# Design review: a minibinder against Stress response regulator protein 1

## The starting design and how it sits

The starting design is a 64-residue minibinder that lays two helices against Stress response regulator protein 1. The target sequence may represent a single domain of that protein.

Target: MFSIILPRVAPLPGYTELAPPAQAVAAPVRSDALAGLRVLCVDNDEEILDGMRALLGRWQVQVITAATVDQALEKIAERPQVMLVDYHLHDRMDGLDALVALRDAAGYPLPGALLTADGRDELKRMARERGYRVLTKPIKPASLRAFLGALRDAQ

Starting design: NSEEELKELKRRLLDDMMEGYYRAGEKIVREIAKYIKDPEYVGYIRDEINDYLDDLYDEFEANL

In silico complex, binder last:
């Protein structure tokens, strides 16, 4: 257990940090191991899509988002390399059917995962039968990163 | 403040550690797949490993 008594004074309103020094003795910026990976995220909740853009962006992933199945079908033209699809899309089909429809529309191998708050054994079995993993919400960054890394290693 | 900074440091360390465990899990599954040719059963093993790691992650987060 760590226990400290620290007096703290909140910064005054309008406090401004100094501009950084002009010169950089730069080490080259290293690309992330996932840099350039094109990931299609399908979810009807815009806050979820915003969160996925922020998270995947930290890894220099090229994030493609769609709020509906029809939008996702249009985004196939951007040639995603992997799909992350929410199970409950509140659309004309669920996320598992959407994964299959998107793969068929792509016409090339397109791996993916189903995202759900309830990853019960039956849904996992149904997804495995169609070749897809289930990632349980809330999505843990370390789990997602390992999933994408494994896909990239196989390519 | 210091408590918030310490909690954020603990979370960053937890995330780094858990990434290592998830990656090790994928390596184990890849090795198992060399000997088990049923893709459904390999997928089941992968799901069980990841479920365990998700539960472990939750347990550690609860204790930050």
């Amino acid at each position: 257990m760590f226990s400290i008594i620290l007096p703290r004074v909140a910064p005054l309103p309008g406090y401004t940090e100094l501009a950084p020094p002009a010169q950089a003795v730069a080490a080259p910026v290293r690309s992330d191991a996932l840099a350039g990976l094109r990931v299609l995220c399908v979810d009807n909740d815009e806050e979820i899509l915003d969160g996925m853009r922020a998270l995947l962006g930290r890894w220099q992933v090229q994030v493609i988002t769609a709020a509906t199945v029809d939008q996702a079908l249009e985004k196939i033209a951007e040639r995603p390399q992997v799909m992350l699809v929410d199970y409950h899309l509140h659309d004309r089909m669920d996320g598992l059917d959407a994964l299959v429809a998107l793969r068929d529309a792509a016409g090339y191998p397109l791996p993916g995962a189903l995202l759900t708050a309830d990853g019960r054994d039956e849904l996992k079995r149904m997804a495995r039968e169609r070749g897809y993993r289930v990632l349980t919400k809330p999505i843990k960054p370390a789990s997602l990163r390992a999933f994408l890394g494994a896909l990239r290693d196989a390519q | 403040n210091s408590e918030e900074e310490l909690k954020e440091l603990k979370r960053r360390l937890l995330d780094d550690m858990m990434e290592g465990y998830y990656r090790a899990g994928e390596k184990i599954v890849r090795e198992i797949a060399k000997y088990i040719k049923d893709p459904e059963y390999v997928g089941y093993i992968r799901d069980e490993i990841n479920d365990y790691l998700d539960d472990l992650y939750d347990e550690f987060e609860a204790n930050l």

All structures and binding effects described here come from computation rather than measurement.

Binder helix 1 lies along an alanine-rich target helix. Its E19 touches target A142 and forms a salt bridge with target R145, while Y22 covers target A142, S143 and A146. Binder E26 rests on target A150 and pairs with R133 on a target strand.

Helix 2 faces basic side chains. Binder E40 and D47 pair with target R128, D51 with target K124, and D58 with the target loop residue K140. Binder Y44 leans on target R128, Y57 meets target K140 and A142, and R46 lies against the similarly charged target R133.

Each trial modifies the baseline, the best design so far, and is compared with it. Residues belong to the binder unless marked as the target's.

## Helix 2 and the target's basic surface

Trial 1 makes S2→I and D54→W, and the pair is computed to be strongly unfavorable. Position 2 has no stable target contact in either form. D54 only grazes target K140 and S143, whereas the tryptophan lies against target T136, P138 and K140 and hydrogen-bonds to the backbone of that threonine. The binder shifts, and E40 loses its salt bridge to target R128. The large ring may gain its contacts at the expense of the overall fit.

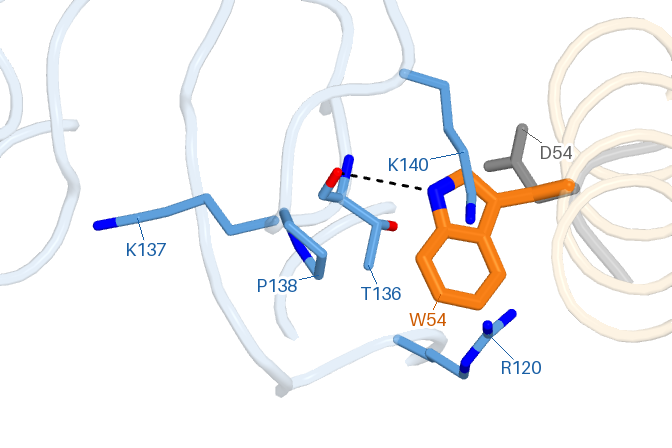
D54→W near target R120, T136, K137, P138 and K140, with the old binder overlaid on the new pose, the old side chain gray, the new one orange and target residues blue. Each close-up shows one of several predicted models, with close polar atoms joined by dashes; the text counts only contacts that most of the models share.

In trial 2, E40→L with Y44→F is computed to be neutral. The leucine gives up the salt bridge but touches target R128 and E129, and the phenylalanine keeps the tyrosine's contact with target R128. R46 also moves away from the charge of target R133. Nonpolar contact seems an adequate substitute for the ion pair at position 40, but with no gain, the baseline stays.

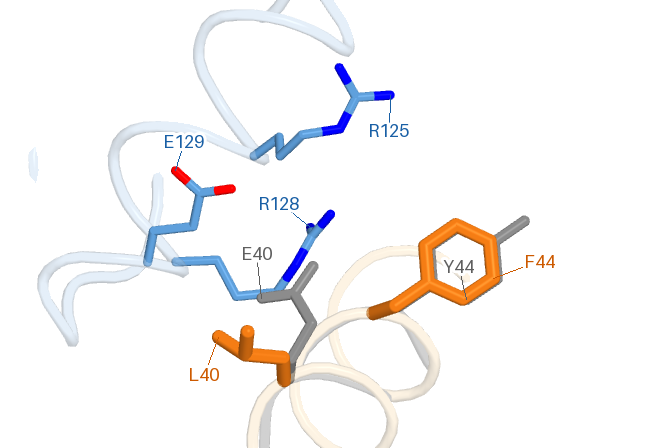
E40→L and Y44→F beside target R125, R128 and E129.

Trial 3 combines S2→E and N50→F, with essentially no computed effect. Position 2 again makes no lasting contact. The phenylalanine rests on target R133, which the asparagine hardly reaches, and as the binder moves, contact with target A146 passes from Y22 to E26. Aromatic rings often pair well with arginine, yet this added contact brings no evident benefit.

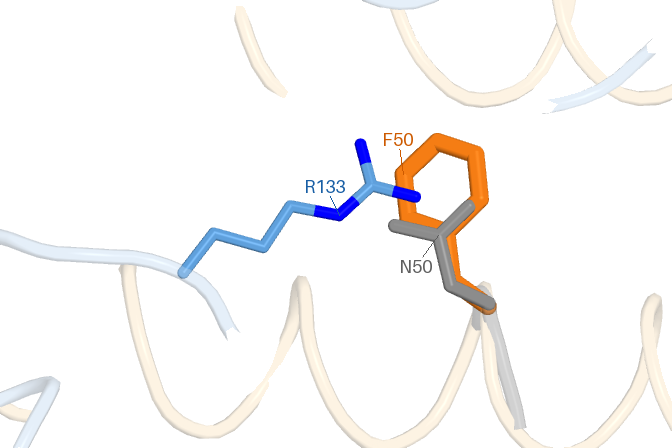
N50→F beside target R133, with the old binder superimposed on the new pose.

## Helix 1 and the target's alanine-rich helix

Trial 4 introduces Y22→L and E26→K, which are computed to be highly unfavorable. The variant cannot be placed reliably on the target, so its contacts are unknown. Leucine removes the ring covering target A142, S143 and A146, and lysine puts a positive charge where glutamate paired with target R133. Either could account for the loss.

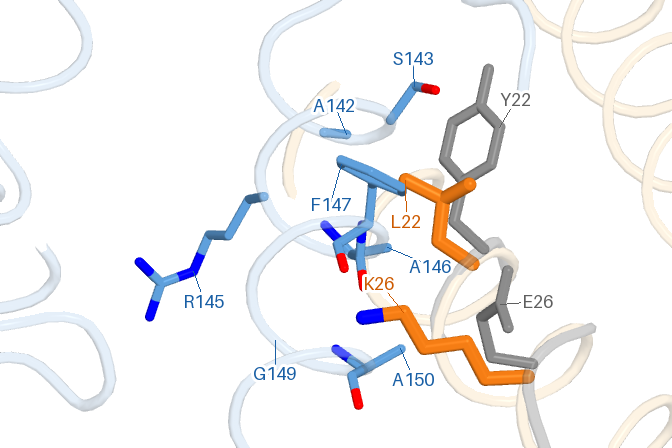
Y22→L and E26→K, with the variant overlaid on the earlier pose beside target A142, S143, R145, A146, F147, G149 and A150.

For N1→E and D15→M, in trial 5, the computed result is neutral. Position 1 does not engage the target. The methionine settles on target A142, which the aspartate only brushes. The binder shifts, E26 loses its contacts with target R133 and A150, and R46 moves clear of that arginine's charge. These gains and losses may cancel.

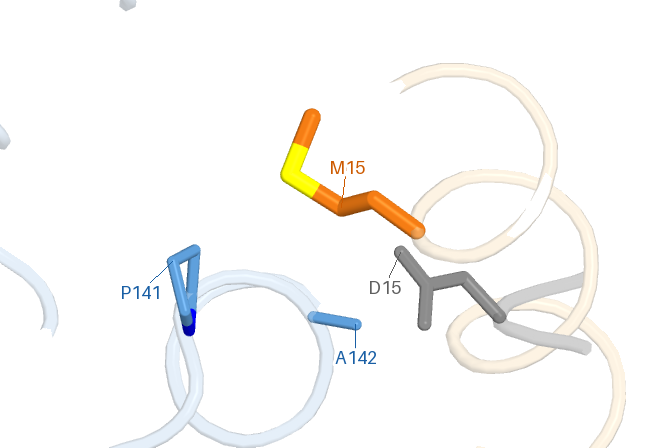
D15→M next to target P141 and A142.

Trial 6, E3→V with Y22→H, is computed to be unfavorable. Neither residue at position 3 holds a target contact. The histidine still meets target S143 and A146 but misses target A142, and the repositioned binder brings D54 against target K140. Reduced coverage by the smaller, more polar ring is a plausible cause, although the valine's effect is not separated.

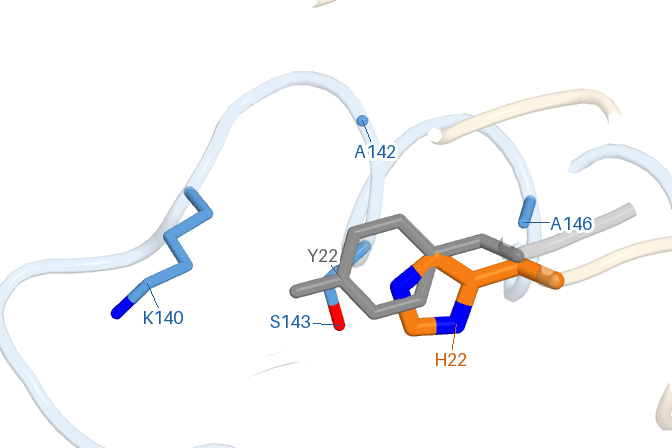
Y22→H among target K140, A142, S143 and A146.

## The binder's N-terminal region and the flanks of helix 2

N1→P and E48→K, the changes in trial 7, are computed to make little difference. Position 1 stays out of the interface. On helix 2, the lysine just reaches target D121, where the glutamate had no stable contact, and R30 gains a hydrogen bond to the backbone of target A150. The lysine's charge suits an aspartate, but the encounter may be too glancing to matter.

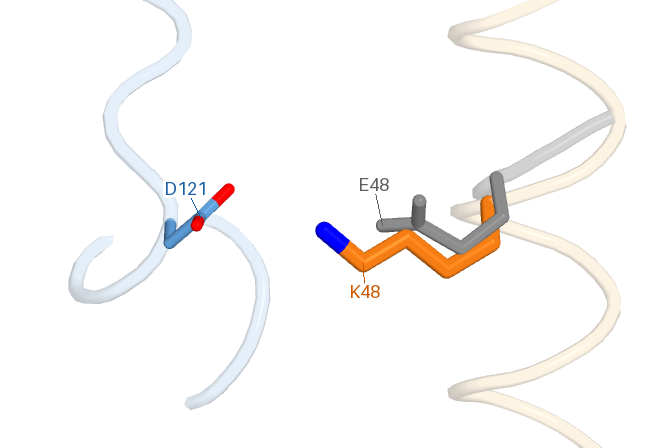
E48→K near target D121.

Trial 8 pairs Y44→F with Y57→R and is computed to be unfavorable. Position 44 keeps its contact with target R128. At position 57, the arginine loses target A142 and remains against target K140, replacing an aromatic neighbor of that lysine with a positive one. E40 also loses its salt bridge and approaches the negative target E129, while R46 comes off target R133. Since Y44→F is tolerated in trial 2, the arginine is the likelier cause.

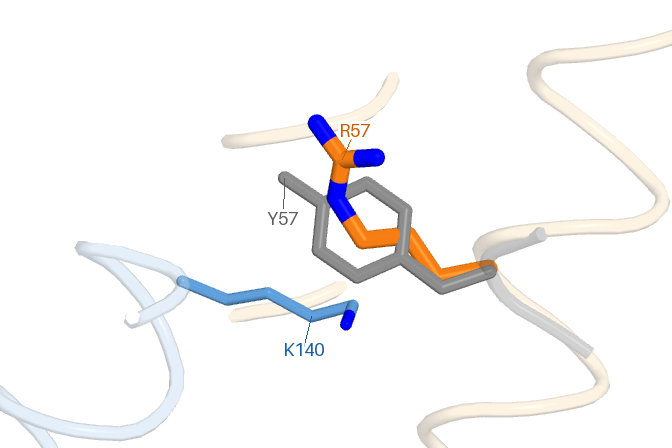
Y57→R beside target K140, with the old binder overlaid on the new pose.

In trial 9, N1→H and L13→R are computed to be neutral. Neither position has a persistent target contact before or after. The binder moves, separating the charges of R46 and target R133 without a net benefit. The tolerance is consistent with both changes lying outside the interface.

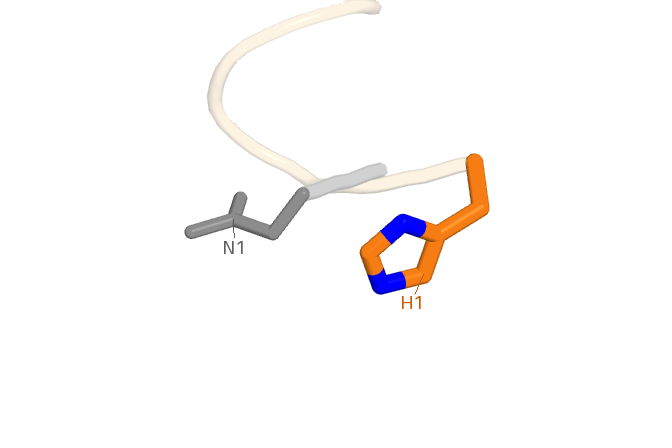
N1→H, with the old binder superimposed on the new pose and no target residue near enough to draw.

## The contacts around target R128, R133 and A142

Trial 10 makes Y22→R and E40→N, and the computed effect is strongly unfavorable. Like histidine, arginine at position 22 retains target S143 and A146 but loses target A142. The asparagine leaves target R128 and touches target E129 instead. Both changes may contribute, though the repeated loss suggests that the tyrosine's reach across the alanine surface matters.

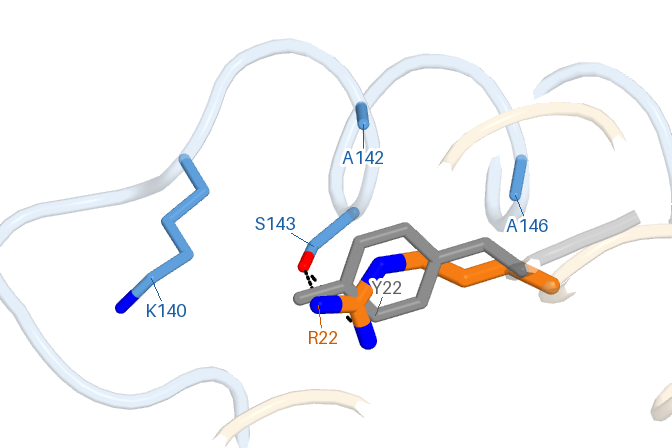
Y22→R among target K140, A142, S143 and A146.

E26→P and D58→Q, in trial 11, are computed to be very unfavorable. The proline loses the salt bridge to target R133 and scarcely meets target A150. The glutamine lets go of target K140, which E61 touches as the binder shifts. Besides these lost ion pairs, proline may distort helix 1, because it cannot donate a backbone hydrogen bond.

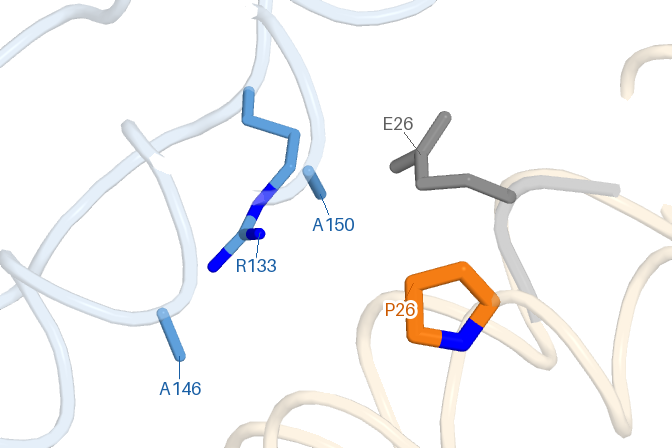
E26→P near target R133, A146 and A150.

Trial 12 makes E40→V and R46→Q, and the pair is computed to be favorable. The valine trades a salt bridge for packing against target R128 and E129. The glutamine stays against target R133 without opposing its charge. The binder shifts, D54 meets target K140, and E26 takes over target A146 from Y22. Relief of repulsion is a plausible contributor, but those charges also separate in trials 2, 5 and 9 without benefit, so it is unlikely to be the whole explanation. Both changes enter the baseline.

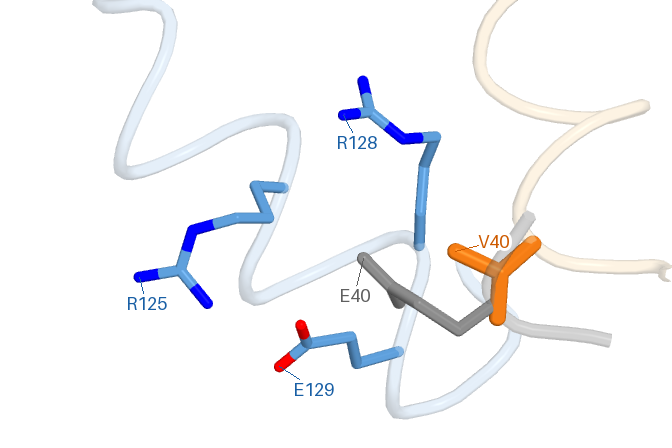
E40→V beside target R125, R128 and E129.

In trial 13, D15→N with M17→F is computed to be favorable. Where the aspartate skims target A142, the asparagine fits against target P141 and A142 and hydrogen-bonds to the latter's backbone. That bond may supply something the methionine of trial 5 cannot. Position 17 has no stable target contact either way, although phenylalanine could affect the binder's own packing. Both changes are carried forward.

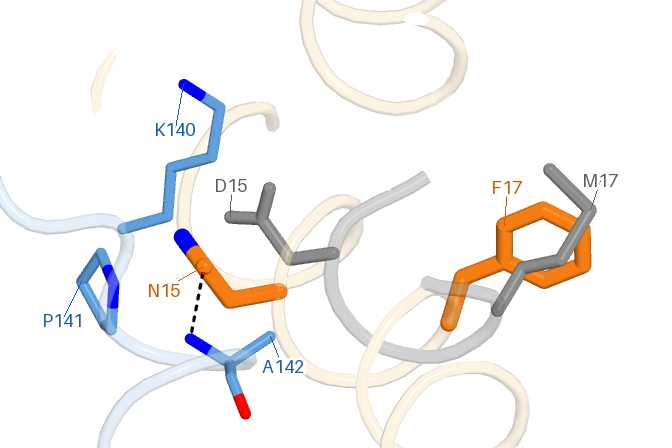
D15→N and M17→F, shown with target K140, P141 and A142.

## The surfaces near target A146 and K140

Trial 14 introduces R23→Y and N50→K, which are computed to be unfavorable. The tyrosine keeps the arginine's contact with target A146, adds target V29 and A150, and hydrogen-bonds to target D153. Position 50 exchanges a faint contact with target R133 for packing on target L135. As the binder moves, E19 gains target A142, N15 loses target P141, and E26 slides from target A146 to F147. The added contacts do not explain the result, though the displacement might.

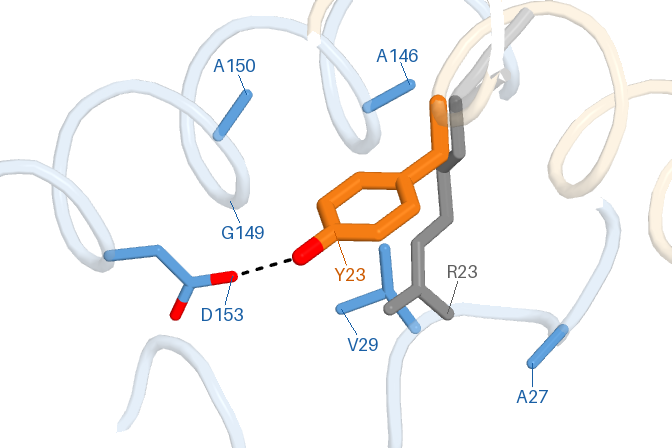
R23→Y near target A27, V29, A146, G149, A150 and D153, with the old binder overlaid on the new pose.

For trial 15, D54→S and D58→N, the computed outcome is unfavorable. The serine loses contact with target K140, and the asparagine offers that lysine a hydrogen bond in place of a salt bridge. E61 picks up the ion pair and E19 meets target A142, but N15 leaves target P141 and D51 nears the negative target D121. The lysine appears better served by the original aspartates.

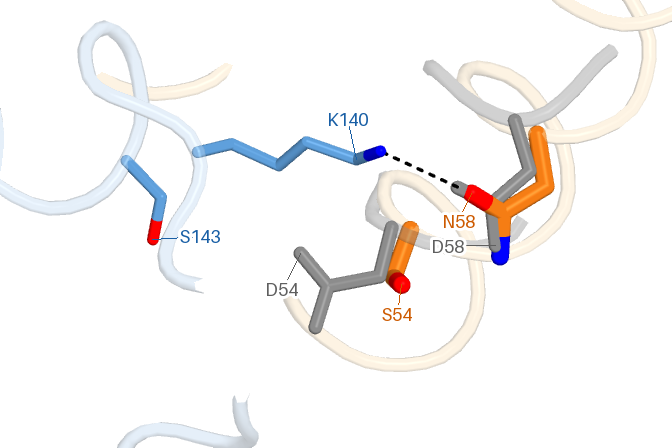
D54→S and D58→N beside target K140 and S143.

Trial 16, G43→Q with D58→Y, is computed to be unfavorable. The glutamine lies against target R128 and R133, where glycine only grazed the former. The tyrosine touches and hydrogen-bonds to target K140 but carries no charge. The binder shifts, again bringing E19 to target A142 and D51 close to target D121. Losing the salt bridge at position 58 is a likely cost, though extra bulk at position 43 could also matter.

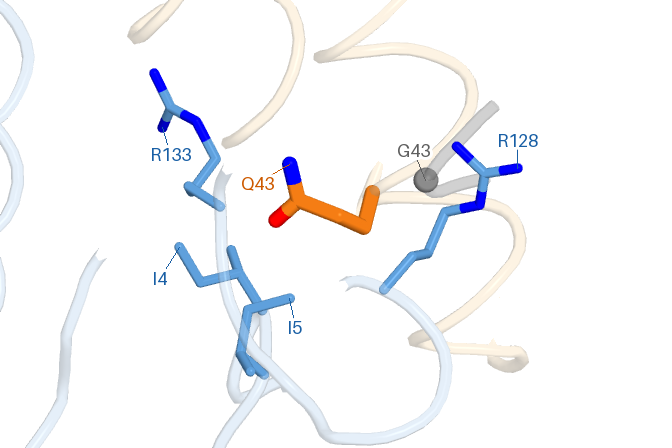
G43→Q among target I4, I5, R128 and R133.

## The whole interface

The best design comes from trial 13 and carries D15→N, M17→F, E40→V and R46→Q. Together, these changes are computed to be strongly favorable relative to the start, and the interface is predicted with confidence.

Final design: NSEEELKELKRRLLNDFMEGYYRAGEKIVREIAKYIKDPVYVGYIQDEINDYLDDLYDEFEANL

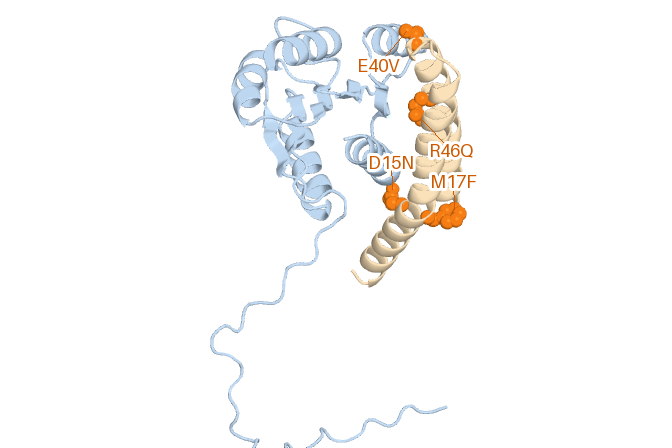
The final complex, with the target pale blue, the binder pale orange and side chains that differ from the start as orange spheres.

Because the changes come in pairs, preferences at single positions are inferences. On helix 1, the predictions favor an asparagine at position 15 that bonds to the backbone of target A142, and a tyrosine at 22 that covers target A142 and S143. They also favor keeping glutamate at 26, opposite target R133, and arginine at 23, against target A146.

On helix 2, the predictions favor a small nonpolar residue at 40 by target E129 together with a neutral amide at 46 against target R133. Around target K140, they favor aspartates at 54 and 58 and a tyrosine at 57. Either tyrosine or phenylalanine appears acceptable at 44, against target R128. The acids E19, D47 and D51 pair with target R145, R128 and K124 respectively, though no trial varies them. Also untested is R12, which ends up near the like charge of target R58.

The predictions argue against replacing Y22, putting proline or lysine at 26, placing tryptophan at 54 or arginine at 57, and removing the charge at 58. Overall, they favor acidic or neutral side chains opposite the target's basic residues and a close fit over its alanine-rich helix, while larger side chains that add contacts but displace the binder show no predicted advantage.